A nanobody against an HPr family phosphocarrier protein

A histidine on one helix of the target sits where the nanobody's CDR2 and CDR3 loops meet, offering its flat ring to both. The target is an HPr family phosphocarrier protein from Chlamydiia, and the site spans that helix and a strand near the N terminus.

The target sequence: MEEKVEANVKVKNKLGLHVRPATQIARILQKRKAKVTLTYKGQSVNARSIMSIMILAAPKNAQLKIEVEGRDASATLKDILSAFHQKFGEDG

The starting nanobody: EVQLVESGGGLVQAGGSLRLSCAASGSSISGYNVGWYRQAPGKQRVVVASIWLVGAIVYSNSVKGRFTISRDNAKNTVYLQMNSLKPEDTAVYYCWLQRVLGRDYWGQGTQVTVSS

Folding the sequences together gives this model.
């Protein structure tokens, strides 16, 4: 049975969703099977693609929607939110 | 050590409401991500709603618009207001706390049964 969960999150790291946070998101998802979509200002992208995340050009304080669907959706969303919480290991 | 005690579960008819409470002891909840998970028979434990310290609020799509999570740091308590209950909401509901970079803490669970 597939689960669908969603959250809104604010980008807290100073440089926004540049290549390093995008790479960290892609790495988290390598261990997961759920489908993950990020939406910013009405543009939705596949979070498994580093290039797609970077196209969002989401700066600090951007409000994003995260949608996660799959059998591991709860665990997957938890991992992603933890990365946002830790500011991807960067300064805020 | 954090201990969590859920209350407020029970039997309710479809369309009804319940309010779950999770009283924490041993530490202040103000430093934790907080939430509610549920587990139906034969299913895995899945998130219902959670509040993260970074301001993110999570809802399962199946409960969005019907359930509201809240926290009261002064009372060291997490709540789940459950409206418009459906039989598919029948599950054991678990309180969840997680410190950043830390372990998960779980309550023992409270049964919610929604009759049609």
């Amino acid at each position: 049975m597939e689960e669908k969960v969603e959250a809104n999150v604010k980008v807290k790291n100073k440089l926004g969703l540049h290549v390093r946070p995008a790479t960290q998101i892609a790495r988290i998802l390598q261990k997961r099977k759920a489908k993950v979509t990020l939406t910013y200002k009405g543009q939705s992208v596949n979070a498994r693609s580093i290039m797609s995340i970077m196209i969002l050009a989401a700066p600090k304080n951007a409000q994003l929607k995260i949608e996660v669907e799959g059998r591991d959706a709860s665990a997957t969303l938890k991992d992603i939110l933890s990365a946002f919480h830790q500011k991807f290991g960067e300064d805020g | 050590e954090v201990q969590l005690v859920e209350s407020g579960g029970g039997l309710v008819q479809a369309g009804g409401s319940l309010r779950l409470s999770c009283a924490a002891s041993g530490s202040s909840i103000s430093g934790y991500n907080v939430g509610w998970y549920r587990q139906a028979p034969g299913k895995q434990r899945v998130v219902v709603a959670s509040i993260w310290l970074v301001g993110a609020i999570v809802y399962s799509n199946s409960v969005k618009g019907r359930f509201t999570i809240s926290r009261d740091n002064a009372k060291n308590t997490v709540y789940l207001q459950m409206n418009s209950l459906k039989p598919e909401d029948t599950a054991v509901y678990y309180c969840w706390l997680q410190r950043v970079l830390g372990r998960d803490y779980w309550g023992q669970g409270t049964q919610v049964t929604v009759s049609s």

All structures and outcomes here are computed predictions, with no experiment to confirm them. Numbering runs sequentially along each chain and follows no antibody scheme.

At the start, binder residues Y59 and N61 form backbone hydrogen bonds with E6 and K4 of the target strand. On the target helix, that histidine, H85, meets the binder's L53, V54 and V100, while K78 meets its W52, W96 and D104. The framework joins in through Q44, V46, V47 and K64. Each mutant is made from, and compared with, the best design so far, which I call the template.

The first mutant is I57P/Y59L, in CDR2. I57 only grazes target E6, A7 and N8, while Y59 bonds to E6 through its backbone. Due to these mutations, the predicted interaction is severely undermined, and no reliable pose emerges. Proline lacks an amide hydrogen and could distort the segment lying along the target strand, though its effect cannot be separated from that of Y59L.

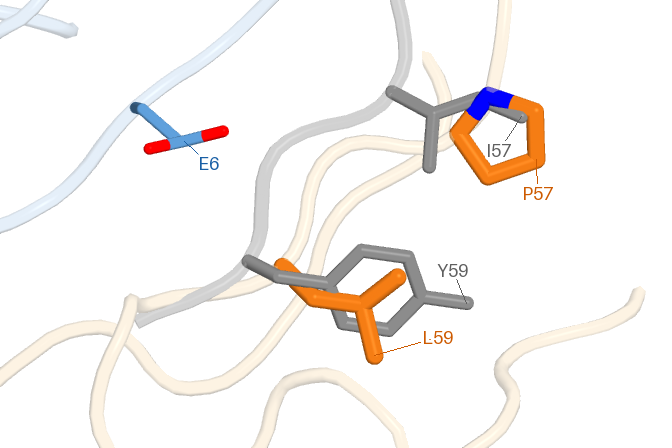
I57P/Y59L laid onto the template's pose near target E6, with old side chains in gray, new ones in orange and the target's in blue. Here and below, any dashes link polar atoms that lie close in one sampled model; the text goes by what most predictions agree on, which may be fewer bonds.

W52E/V54I changes the tryptophan lying across target K78, L81 and S82, and the valine against target H85. The predicted consequence for complex formation is a large loss, with no dependable placement of the nanobody. Valine to isoleucine is a modest step, so I suspect the exchange of a broad ring for a carboxylate beside the target's leucine.

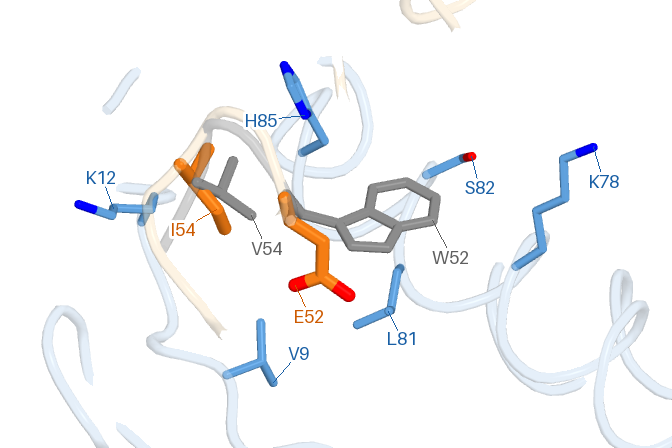
W52E/V54I on the template's pose, with target K78, L81, S82 and H85.

In L53Y/V58T, the original leucine rests on target H85 and the valine on target A7 and L77. The computed result is far weaker binding, without a well-defined complex. Threonine may put a hydroxyl in a nonpolar spot, or tyrosine may be too long for position 53.

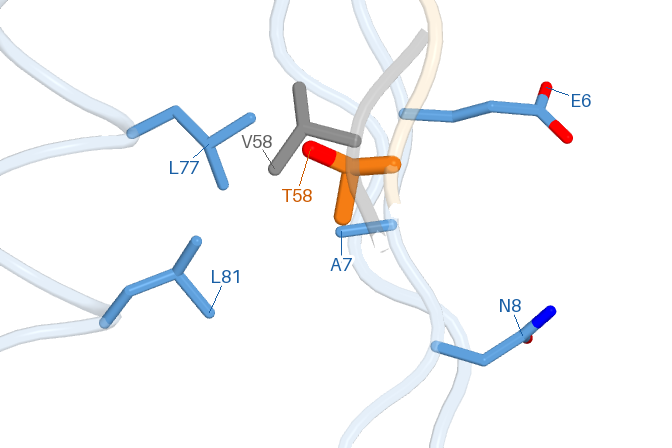
V58T on the template's pose, near target A7, L77 and L81.

A56V/V58P replaces the alanine touching target V9 and, again, the valine on target A7 and L77. In the prediction, the pair seems to hurt binding badly, leaving the pose unresolved. Either a proline beside the target strand or extra bulk at position 56 could be responsible.

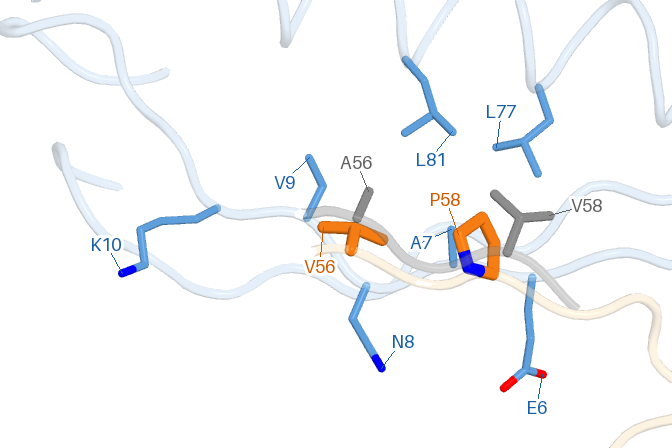
A56V/V58P on the template's pose, with target A7, V9 and L77.

W52F/Q98G alters the tryptophan on the target helix along with a CDR3 glutamine that just brushes target K78. Predicted binding is greatly weakened relative to the template, and no convincing pose remains. Phenylalanine may cover too little of the helix, but glycine could also loosen CDR3.

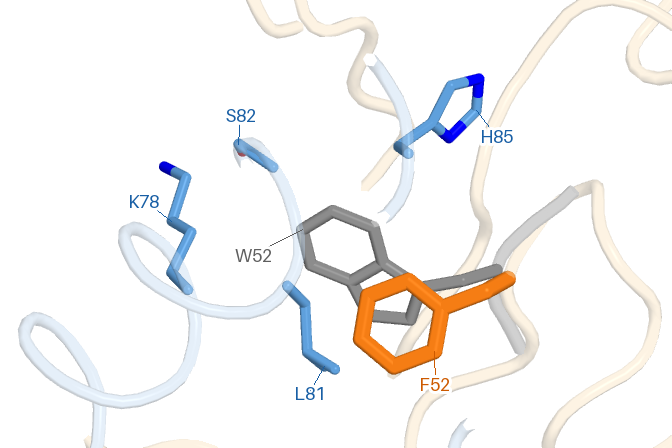
W52F on the template's pose, facing target K78, L81, S82 and H85.

W52Y/Q98R revisits those two neighbours of target K78. Owing to this pair, the modelled interaction is badly undermined and the nanobody's position becomes uncertain. Tyrosine is also smaller than tryptophan, and arginine would bring positive charge near the target lysine, so both are suspects.

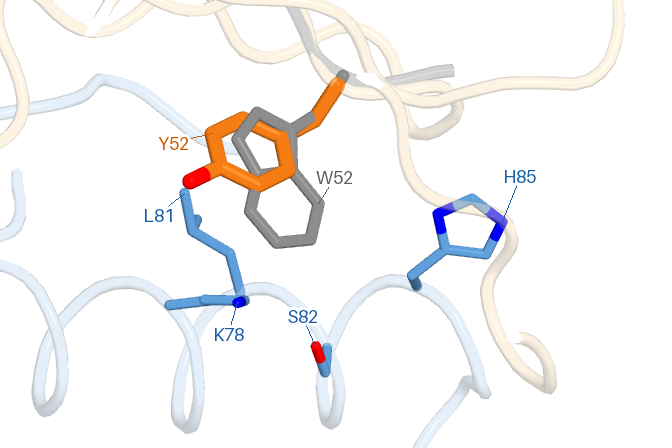
W52Y on the template's pose, beside target K78, L81, S82 and H85.

V54D/I57N puts polar residues in place of the valine on target H85 and the isoleucine skimming the target strand. For complex formation, the prediction is a heavy loss, with no trustworthy contacts to inspect. Partly burying an aspartate may be costly, and asparagine suits an extended backbone less well than isoleucine.

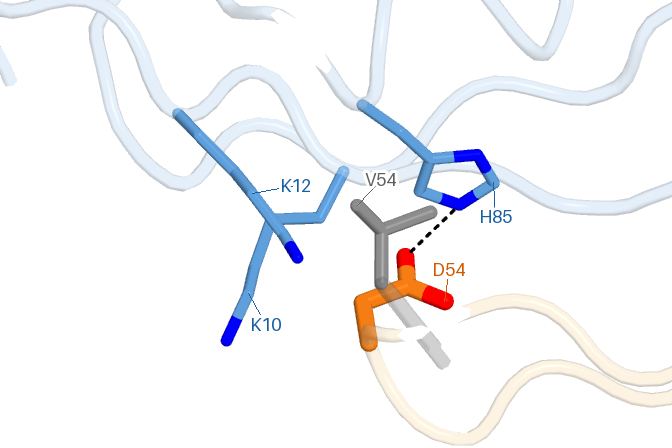
V54D with target K10, K12 and H85.

W52I changes only the tryptophan over target K78, L81 and S82. Binding is computed to be far weaker, and the complex loses its definition. This time the effect belongs to position 52 alone. Hydrophobicity is apparently not enough, and a need for the broad, flat indole would fit the glutamate, phenylalanine and tyrosine mutants too.

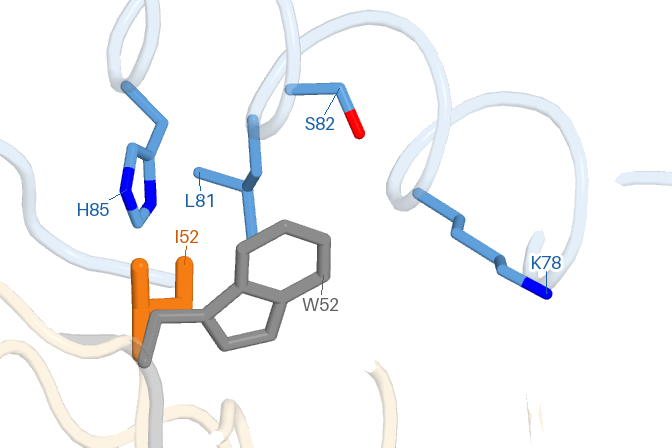
W52I on the template's pose, against target K78, L81, S82 and H85.

V54L/V58A lengthens the side chain on target H85 and shortens the one on target A7 and L77. The pair seems to help predicted binding greatly, and this mutant becomes the template. L54 keeps H85 and also reaches target K12, while A58 keeps A7 and gives up L77. Between them, binder I57 gains a backbone hydrogen bond to target N8. Perhaps alanine lets CDR2 settle closer to the strand while leucine bridges to the lysine, but neither mutation is tested alone.

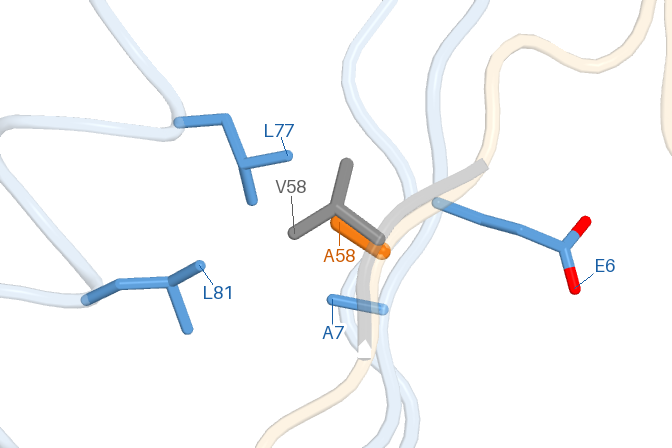
V58A with target E6, A7, L77 and L81.

On that template, Y59T/W96G changes the residue backbone-bonded to target E6 and the CDR3 tryptophan against target K78. The call on predicted binding is that it is much weakened, with no secure pose. Threonine can still make a backbone bond, so removing the tryptophan's whole side chain is the likelier cause.

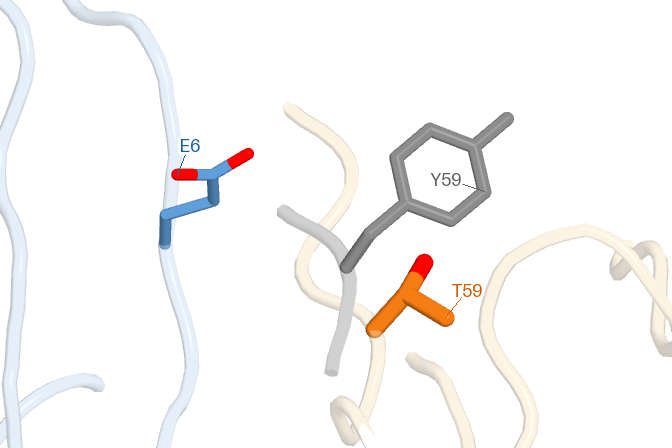
Y59T beside target E6.

Y59H/L101V changes the same partner of target E6, plus the leucine resting on target Q86. With these mutations, the predicted interaction is essentially undisturbed, and the template stays. H59 keeps the backbone bond and also leans on E6, whereas V101 has no lasting contact. Binder Q44 loses its hydrogen bond to target R71, and binder K64 its packing on E6. The gains and losses may cancel, or simply be minor.

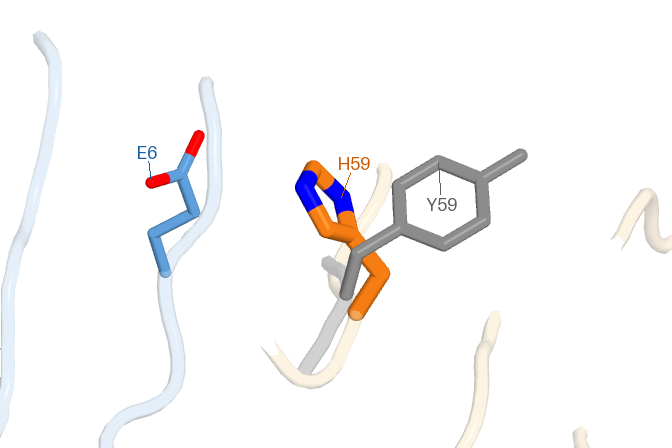
Y59H next to target E6.

L54H/A56V replaces the leucine spanning target K12 and H85, and the alanine on target V9. The modelled consequence is a large loss in complex formation, without a settled pose. Both mutants containing A56V fare poorly, which suggests little room there, though histidine may also be a poor substitute at position 54.

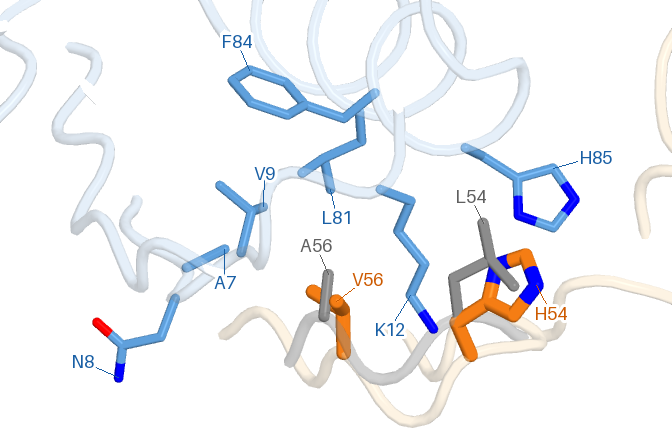
L54H/A56V among target V9, K12, F84 and H85.

I57K changes the residue whose backbone now bonds to target N8. Computed binding is far weaker, and the nanobody cannot be placed reliably. The contacts do not explain this, since lysine offers the same backbone groups. Isoleucine may support the local shape of CDR2, which would also fit the proline and asparagine mutants.

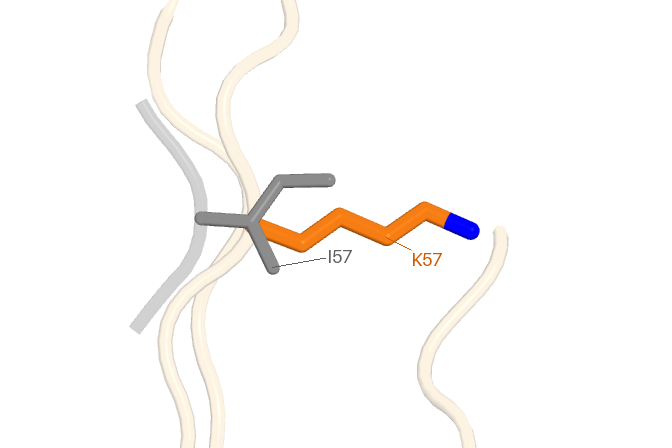
I57K on the template's pose, with no target residue near enough to draw.

A58I/D104E enlarges the alanine on target A7 and lengthens the aspartate salt-bridged to target K78. Together they seem to hurt modelled binding severely, and no clear pose survives. Isoleucine may push CDR2 away from the strand, although glutamate, despite keeping the charge, could misplace the salt bridge.

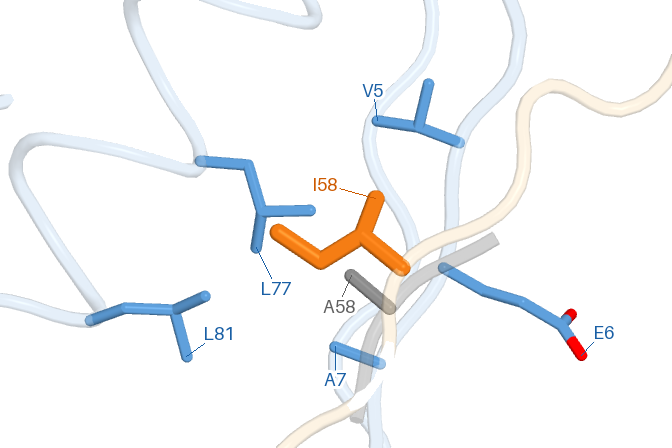
A58I with target V5, A7, L77 and L81.

L54P/L101V exchanges two leucines, one on target K12 and H85, the other on target Q86. Relative to the template, predicted binding is sharply weakened and the arrangement is uncertain. L101V was tolerated alongside Y59H, so suspicion falls on proline, which shortens the reach and constrains the CDR2 backbone.

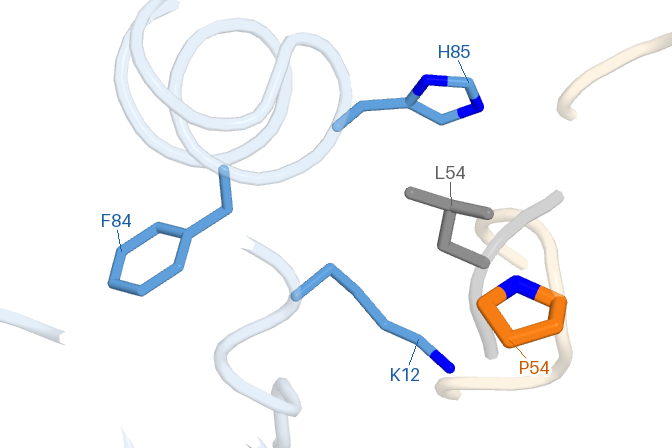
L54P on the template's pose, near target K12, F84 and H85.

Y59I alone replaces the tyrosine that holds target E6 through its backbone. Due to this mutation, the predicted interaction is reinforced, and I59 joins L54 and A58 in the template. The backbone bond persists, but binder A58 leaves target A7, and binder K64 comes near the like-charged target K65. None of this accounts for a gain. Isoleucine's preference for an extended backbone may contribute, and the earlier leucine and threonine mutants cannot test that because each carried another drastic change.

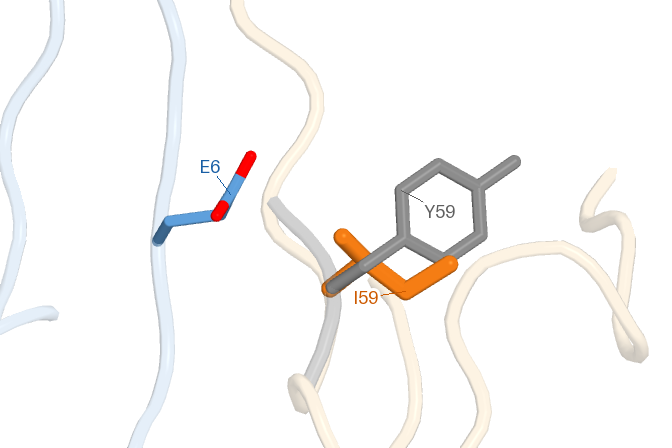
Y59I alongside target E6.

L53H/V100T makes two of the side chains on target H85 more polar. The predicted consequence for complex formation is a gain, and both mutations enter the template. H53 stays on H85, while T100 lies against target S82 and Q86 instead. Binder L101 adds a contact with S82, and binder N61 a hydrogen bond to target E6. Threonine plausibly suits this polar stretch of helix, and the two histidine rings may fit well together, but the credit cannot be divided.

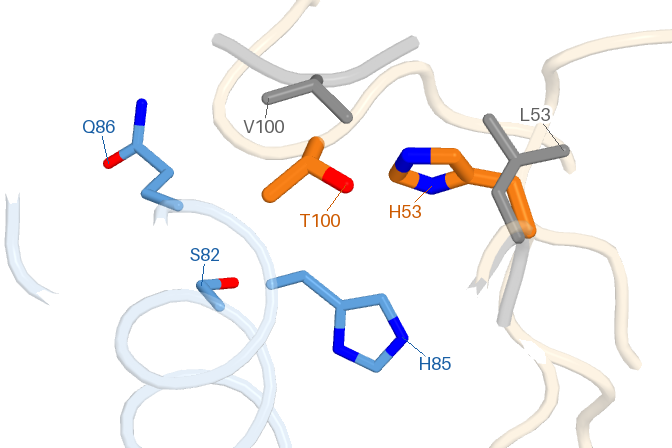
L53H/V100T with target S82, H85 and Q86.

T100F/L101F puts aromatic rings at both CDR3 positions touching target S82 and Q86. The computation gives weaker binding. F100 only grazes Q86, F101 finds no stable contact, and binder N61 loses its hydrogen bond to target E6. The rings are probably too bulky to lie well on this polar surface.

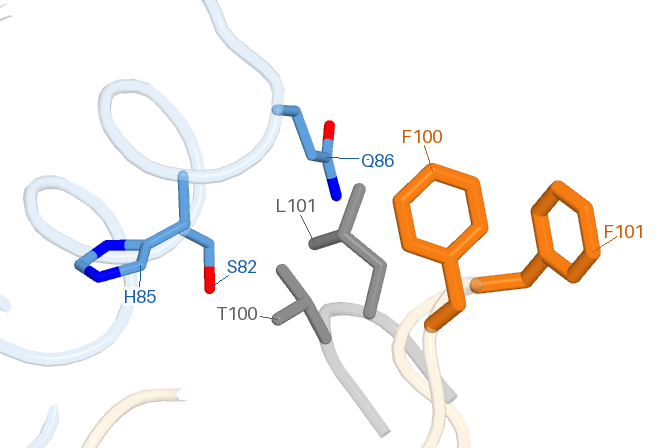
T100F/L101F near target S82, H85 and Q86.

L54E puts an acid in place of the leucine between target K12 and H85. It seems to hurt predicted binding greatly. E54 still lies against K12 and even hydrogen-bonds to H85, but forms no salt bridge. Meanwhile binder I57 and N61 lose their newly gained bonds to target N8 and E6, and binder T100 leaves target S82. I infer that accommodating a charge here disturbs the wider interface, costing more than the new bond returns.

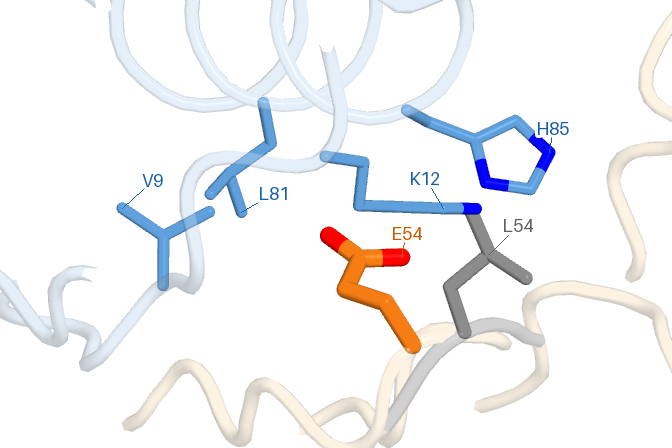
L54E among target V9, K12, L81 and H85.

The best design overall therefore carries L53H/V54L/V58A/Y59I/V100T. It is predicted to bind far better than the starting nanobody, with a confidently modelled interface.

Its sequence: EVQLVESGGGLVQAGGSLRLSCAASGSSISGYNVGWYRQAPGKQRVVVASIWHLGAIAISNSVKGRFTISRDNAKNTVYLQMNSLKPEDTAVYYCWLQRTLGRDYWGQGTQVTVSS

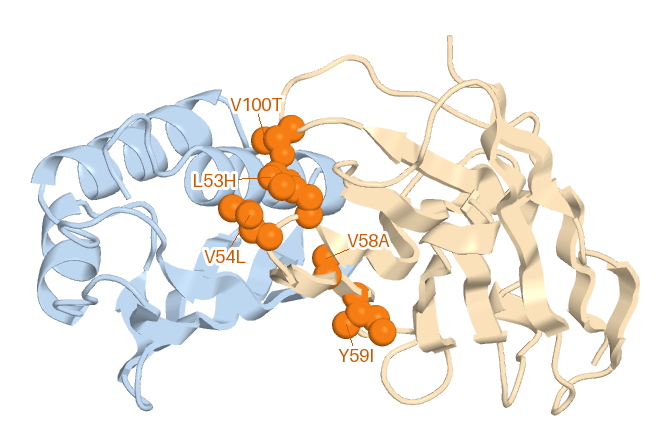
The final complex, with the target in pale blue, the binder in pale orange and the side chains that differ from the start as orange spheres.

The predictions favor a binder that pairs its backbone with the target strand while covering the adjacent helix. Along the strand, binder positions 57, 59 and 61 bond to target N8, E6 and K4. The preferred combination has isoleucine at 57 and 59 and alanine at 56 and 58, although the case for the small side chains rests on double mutants.

On the helix, they favor the binder's W52 across target K78, L81, S82 and H85, with its W96 and D104 retained around K78. Binder position 54 does best with a nonpolar leucine reaching target K12 and H85. Polarity is welcome as the binder's H53 and T100 pair, while its position 101 appears to tolerate valine.

What they argue against in the binder is shrinking W52, or placing an acid at 54 or a lysine at 57. With less certainty, because the mutations came in pairs, they also disfavor proline in CDR2, added bulk at 56 or 58, removal of W96, and phenylalanines at 100 and 101.